# Reading a nanobody interface through its variants

Our target is UPF0102 protein SAMN05216340_11712, from Bacillota.

Target sequence: MKNMGLWGENKAVEFLKAKNYTILARNYHSRFGEIDIIARKQNTIIFVEVKTRKNTAFGFPAEFVDYQKQQKIMKTAQLYINDNFNAEFDYRFDIIEVFHYDDNKVKFNHLKGAFEL

Starting nanobody, numbered sequentially rather than by an antibody scheme: ELQLVESGGGLVQAGGSLTVSCAASGRSISPFDMGWSRQAPGKERELVAGISLGGSTKYADSVKGRFTISRDNAKNTLYLQMNSLKPEDTAMYYCAAMLLLAASPSTEVGEVYWGQGTQVTVSG

Co-folded model of the target and the binder:
Amino acid sequence: MKNMGLWGENKAVEFLKAKNYTILARNYHSRFGEIDIIARKQNTIIFVEVKTRKNTAFGFPAEFVDYQKQQKIMKTAQLYINDNFNAEFDYRFDIIEVFHYDDNKVKFNHLKGAFEL
Amino acid sequence: ELQLVESGGGLVQAGGSLTVSCAASGRSISPFDMGWSRQAPGKERELVAGISLGGSTKYADSVKGRFTISRDNAKNTLYLQMNSLKPEDTAMYYCAAMLLLAASPSTEVGEVYWGQGTQVTVSG
């Protein structure tokens, strides 16, 4: 049985690379939580939560990341920022929903700026 | 649904050339951005070359100047011409097609299709 979470993260990374994002880190951990993907495009650092789902209908509303999860992600992101970058970069929190349909077909719903610091 | 079948892989000597092809069926490739990715054993899949629906191309630094991507929408086929092959080019090569279904400043929804891959092995 495949690990759907890892599969979904791998697909999201492939998608981001194809859209000219640079991947800075994966599975960045802190005592507060974890960030699935940290990426950069131009002067923006993007913290990405990946949600993997099986086959669903087109036209989905964005799935909500609950408030507690958002807080954990934001605290972890602040630690990353303190350790790696200065305030000259912009920061953004995205959600990528990855939908597994068939062996050879994947759908993506990329929600840019899904929540804010 | 779009189906992608790669062919043309095989064993080739270092310094040699090879063309791999991706035949599409079920749908036209015209509205798709297309690309080739590769994966060597124990490594992450990497994008090798892409070609937009409008014909603009891009390449990974490791293959720039040696590989050429092209598409023939009338034949529903994507190509990768590989020249000056190196042992480091040994990998499974996958055809990919991406269709953007919806886009706004805050949201992008799309589909991606992959083929099964064709093995390229560079000896020497």

Every structure and outcome here is a computed prediction, and none has been checked by experiment.

## Y113E

We begin in the binder's CDR3 loop, where Tyr113 rests against target Lys105, and substitute glutamate. The variant ranks lower than the start, and it has no reliable pose to inspect. An acid beside a lysine looks attractive on paper, but opposite charges are apparently not enough at this spot.

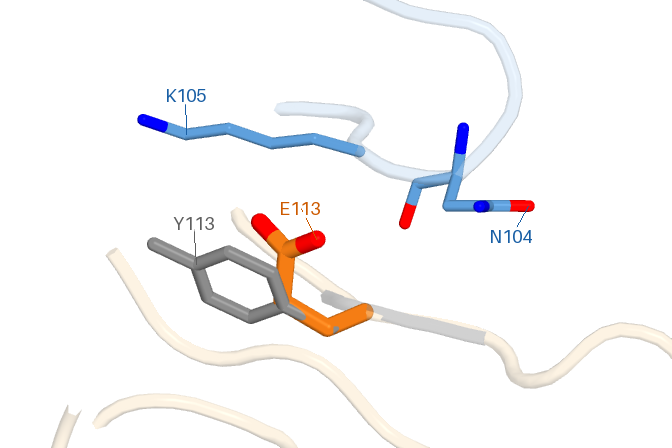
Y113E laid onto the earlier pose near target Asn104 and Lys105, with the old side chain gray, the new one orange and target residues blue. Dashes in these pictures mark polar contacts in a single prediction; some don't hold up in repeat predictions, and the text doesn't count them.

## S106Y/V112E

Binder Ser106 makes a backbone hydrogen bond with target Lys112. Binder Val112 makes another with target Val106 and leans on target Phe108. With tyrosine and glutamate in their places, predicted binding is weaker, and the binder's placement is uncertain. A charge pressed against phenylalanine could be costly, though we cannot separate the two substitutions.

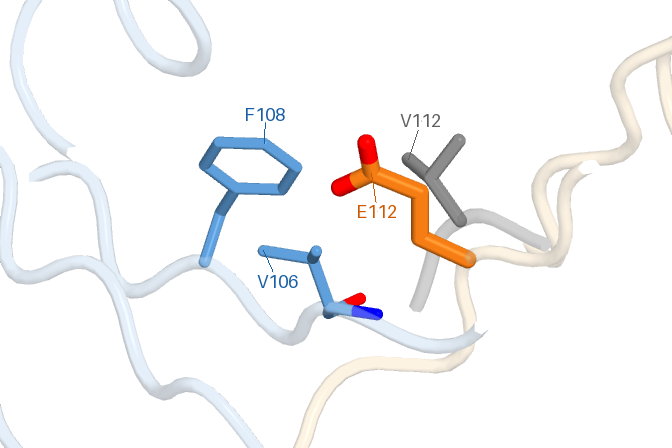
V112E laid onto the earlier pose, with target Val106 and Phe108.

## S106N

Now binder Ser106, the backbone partner of target Lys112, changes alone to asparagine. Predicted binding is much stronger, and this becomes the best design so far. Yet the backbone bond is the same, and elsewhere binder Glu111 stops packing against target Lys105. The contacts do not explain the gain.

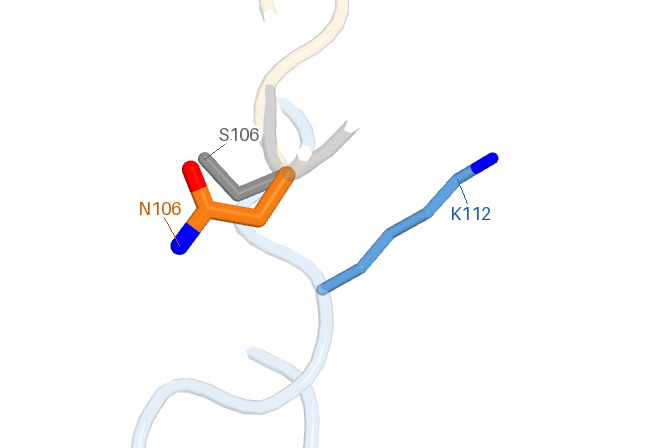
S106N beside target Lys112.

## E108L/Y113H

Binder Glu108 forms salt bridges with target Lys19 and Lys112 and pairs its backbone with target His110. It becomes leucine, while binder Tyr113, against target Lys105, becomes histidine. The pair ranks far below the best design so far and yields no dependable pose. Leucine cannot form salt bridges, which is a plausible cause, but the histidine may contribute.

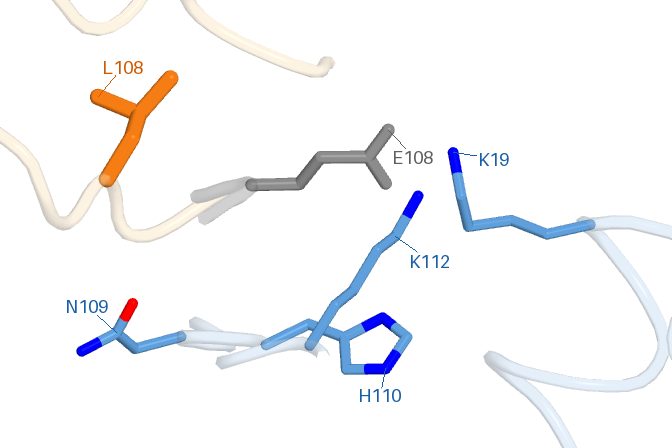
E108L laid onto the earlier pose, with target Lys19, Asn109, His110 and Lys112.

## E108Y

What if binder Glu108, bridging target Lys19 and Lys112, changes by itself to tyrosine? This is expected to hurt badly, and the binder can no longer be placed with confidence. Both replacements for this glutamate are uncharged, which suggests that the neighboring target lysines favor an acid.

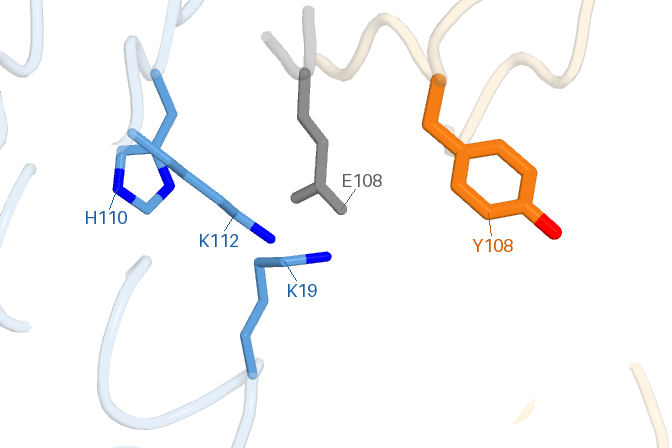
E108Y laid onto the earlier pose, with target Lys19, His110 and Lys112.

## M98L/T107Y

Binder Met98 lies against Phe15, Ala18 and Lys19 on a target helix, while binder Thr107 only grazes target Asn109, His110 and Leu111. They become leucine and tyrosine, and predicted binding is much weaker.

The tyrosine gains packing with target Pro61, Asn109 and Leu111, but the leucine hardly reaches the helix. Its shorter, branched side chain may give up more than the tyrosine adds, although neither substitution is tested alone.

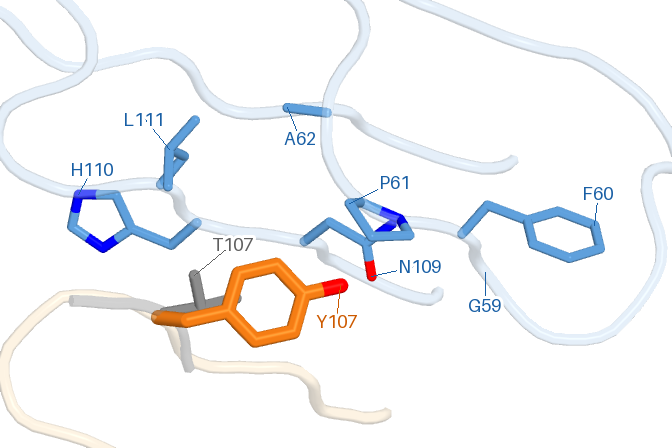
T107Y with target residues including Pro61, Asn109, His110 and Leu111.

## E111D

Binder Glu111 lies along target Lys107 and forms a salt bridge with it. Aspartate keeps the charge and removes one methylene group. The variant ranks far lower, with no trustworthy pose. We can infer that reach matters here, since the same charge on a shorter side chain does not serve.

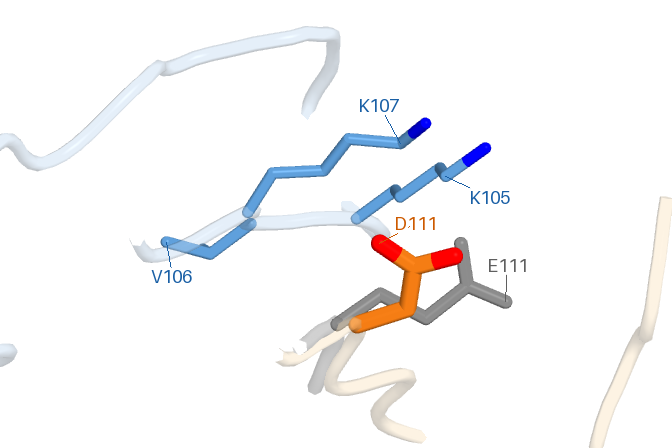
E111D with target Lys105, Val106 and Lys107.

## K58N/V112T

In CDR2, binder Lys58 hydrogen-bonds to target Asn20 and the backbone of target Ala18. It becomes asparagine, while binder Val112, against target Phe108, becomes threonine. Together they are expected to hurt.

The asparagine has no lasting contact with the target. The threonine keeps valine's contacts, but binder Trp114 loses its packing with target Lys11. Either the lost hydrogen bonds or a hydroxyl in a nonpolar contact could be responsible.

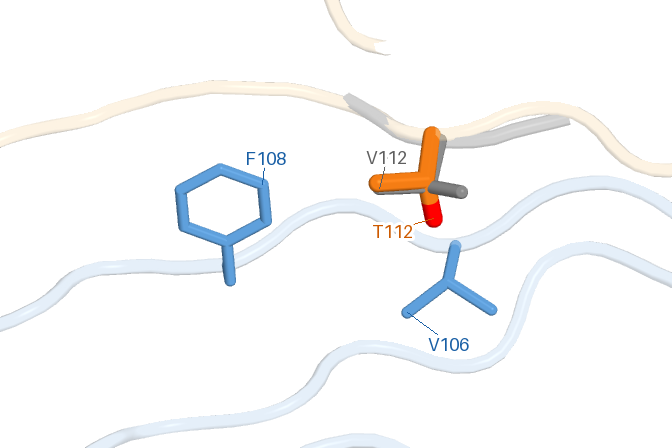
V112T with target Val106 and Phe108.

## T107Q/G110Y

Binder Thr107, which brushes the target strand from Asn109 to Leu111, becomes glutamine. Binder Gly110, which offers only a backbone bond to target Phe108, becomes tyrosine. This variant ranks higher, so both substitutions join S106N in the best design so far.

The glutamine hydrogen-bonds to target Asn109 and packs against it and Leu111. The tyrosine keeps the backbone bond, covers target Phe15 and Lys19, and hydrogen-bonds to that lysine. Both seem to fill unused space, and we cannot divide the credit.

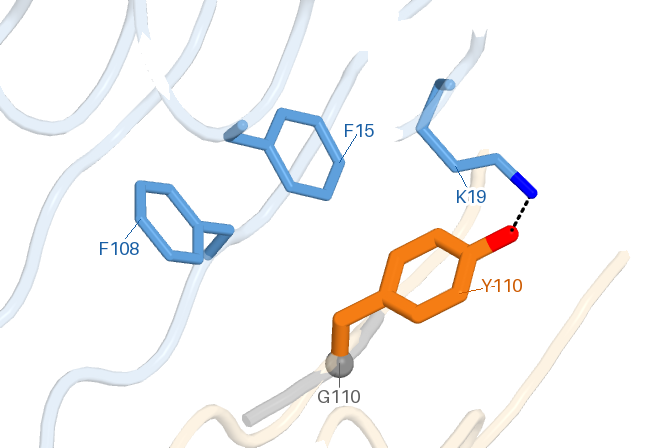
G110Y with target Phe15, Lys19 and Phe108.

## M98E/Y110W

Binder Met98 and Tyr110 now share the surface of target Phe15 and Lys19. With glutamate and tryptophan in their places, predicted binding is about the same, and the pair is not kept.

The glutamate trades methionine's packing for a salt bridge to target Lys19. The tryptophan covers both target residues but lacks tyrosine's hydrogen bond to the lysine. The substitutions might each be neutral, or they might cancel.

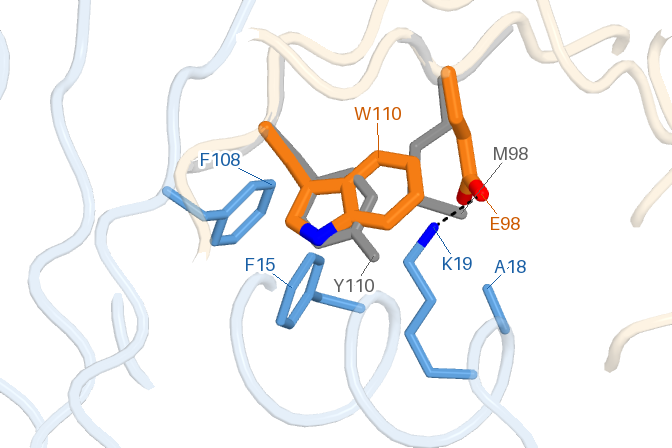
Y110W and M98E with target Phe15, Ala18, Lys19 and Phe108.

## M98K

Next, lysine replaces binder Met98 against target Phe15 and Lys19. The ranking drops steeply. The new side chain only skims target Ala18 and Lys19, and binder Lys58 loses its hydrogen bond to target Asn20. The likely trouble is that a nonpolar contact gives way to a positive charge beside a target lysine.

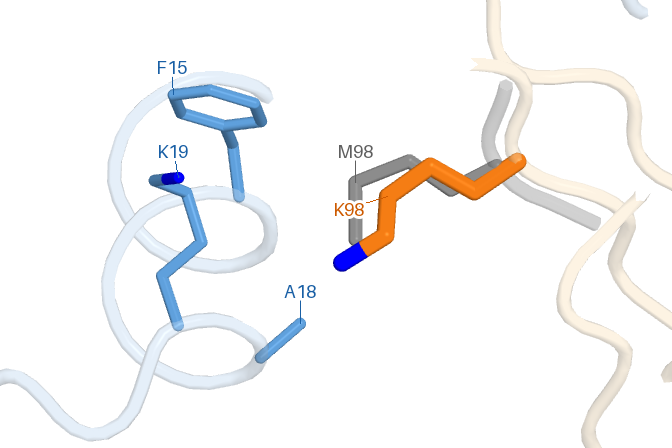
M98K with target Phe15, Ala18 and Lys19.

## E111H

In the best design so far, binder Glu111 packs and forms a salt bridge with target Lys105. Substituting histidine makes predicted binding far weaker. The histidine finds no steady partner, and the binder shifts on the target. As with aspartate, the result suggests that a long acidic side chain helps hold this loop in place.

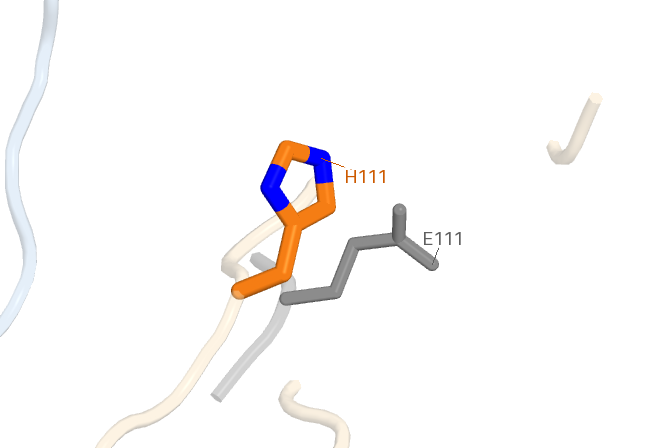
E111H with the old binder laid onto the new pose and no target residue close enough to draw.

## L101Y/Y113A

Binder Leu101 touches target Lys107, and binder Tyr113 touches target Lys105. The first grows to tyrosine as the second shrinks to alanine. This combination is expected to hurt a great deal, and no convincing pose emerges. Crowding at one site or lost contact at the other could explain it.

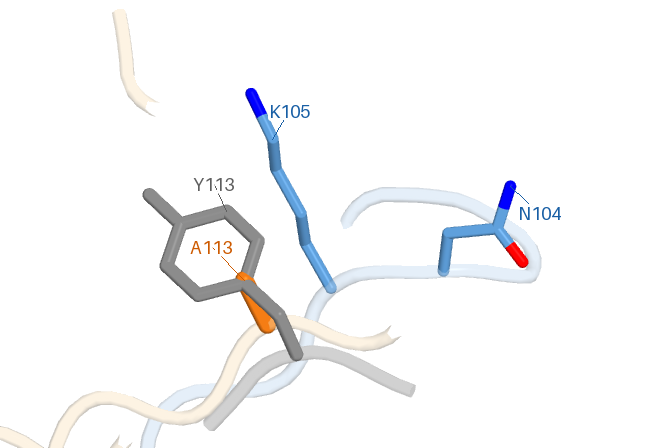
Y113A with target Asn104 and Lys105.

## Y113Q

Here glutamine takes the place of binder Tyr113 against target Lys105. The ranking is essentially unchanged, and tyrosine stays.

The glutamine makes only glancing contact with target Asn104 and Lys105. Binder Trp114 gains packing with target Asn104 and loses it with Phe108, while binder Gln116 loses its hydrogen bond to that asparagine. An aromatic ring at binder position 113 therefore seems dispensable.

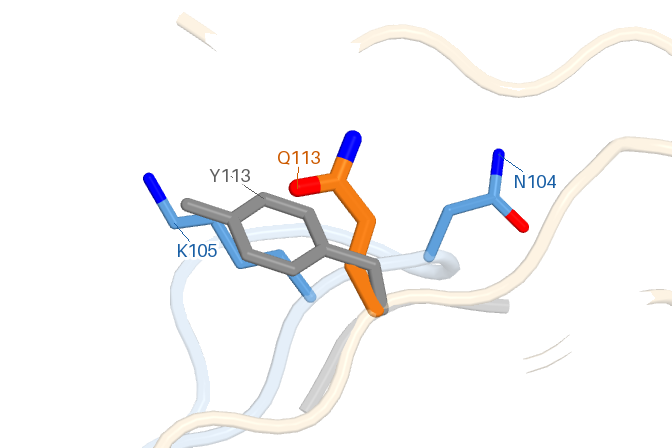
Y113Q with target Asn104 and Lys105.

## N106Q

Binder Asn106, bonded through its backbone to target Lys112, lengthens to glutamine. Predicted binding holds level, so we keep asparagine. The backbone bond persists, and either amide seems acceptable, though this does not tell us why asparagine outranks serine.

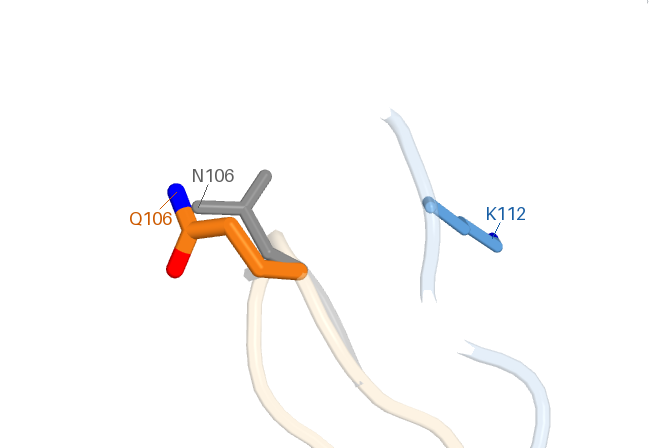
N106Q beside target Lys112.

## Y110W

Binder Tyr110 covers target Phe15 and Lys19 and hydrogen-bonds to the lysine. This time it becomes tryptophan with binder Met98 left in place. Predicted binding is stronger, and the substitution is carried forward.

Tryptophan keeps the packing and the backbone bond to target Phe108, without the bond to the lysine. Binder Met98 regains target Ala18, binder Arg45 gains a backbone hydrogen bond with target Lys17, and binder Glu111 loses its salt bridge to target Lys105. The larger ring probably fits the helix surface better. Looking back, M98E appears to have cancelled this benefit.

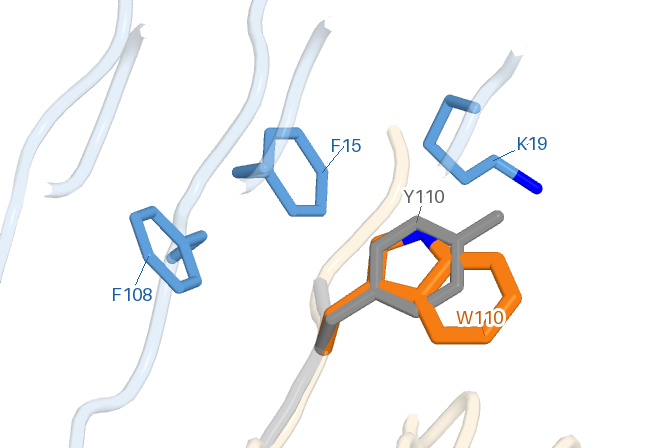
Y110W with target Phe15, Lys19 and Phe108.

## Y113L

Leucine now replaces binder Tyr113 against target Lys105. The variant ranks lower and is set aside. Leucine still touches that lysine, binder Glu111 recovers its salt bridge to it, and binder Arg45 gains packing with target Glu14. These contacts leave the decline unexplained.

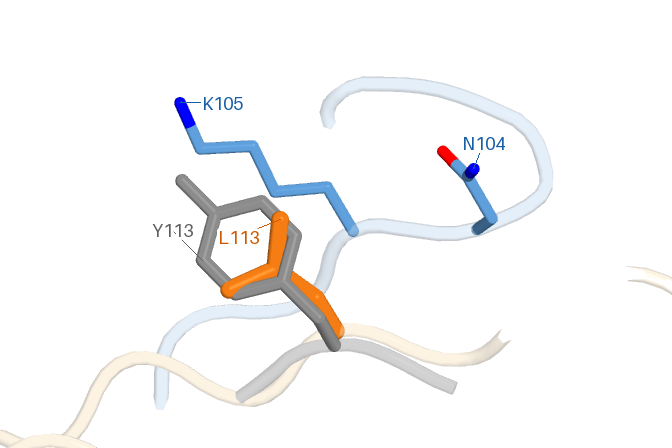
Y113L with target Asn104 and Lys105.

## S106N/T107Q/G110W

The best design overall carries these three substitutions. It ranks far above the start, and its interface is predicted with confidence.

Final sequence: ELQLVESGGGLVQAGGSLTVSCAASGRSISPFDMGWSRQAPGKERELVAGISLGGSTKYADSVKGRFTISRDNAKNTLYLQMNSLKPEDTAMYYCAAMLLLAASPNQEVWEVYWGQGTQVTVSG

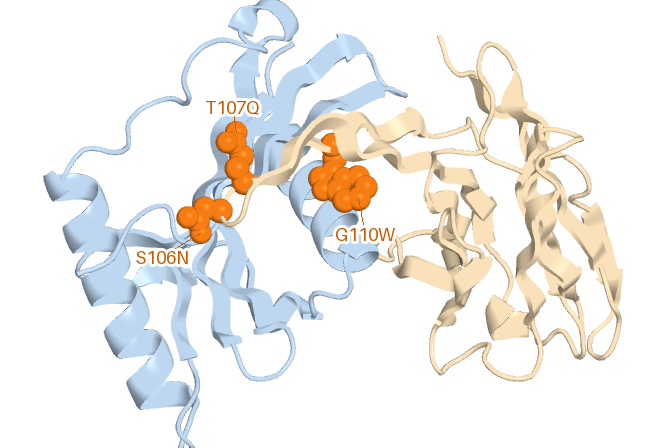
The final complex, with the target pale blue, the binder pale orange and the side chains that differ from the start as orange spheres.

So what does this target want from a binder? The predictions favor a CDR3 that runs alongside a target strand. Binder residues 106, 108, 110 and 112, followed by framework Trp114, pair their backbones with target Lys112, His110, Phe108, Val106 and Asn104, respectively.

Facing the target's lysines, they favor glutamate at binder positions 108 and 111. Over target Phe15 and Lys19, they favor a large aromatic at binder position 110, preferably tryptophan, with flexible methionine at 98. An amide side chain suits binder position 106. Binder Gln107, Val112 and Lys58 make plausible contacts, although their support comes only from paired substitutions. Binder Glu44 and Arg45 add framework salt bridges that no variant tests.

The predictions argue against removing the charge at binder position 108, shortening or neutralizing the acid at 111, and placing a charge, especially a positive one, at 98. At binder position 113 they accept tyrosine or glutamine and disfavor glutamate and leucine, so keeping a contact does not by itself preserve predicted binding.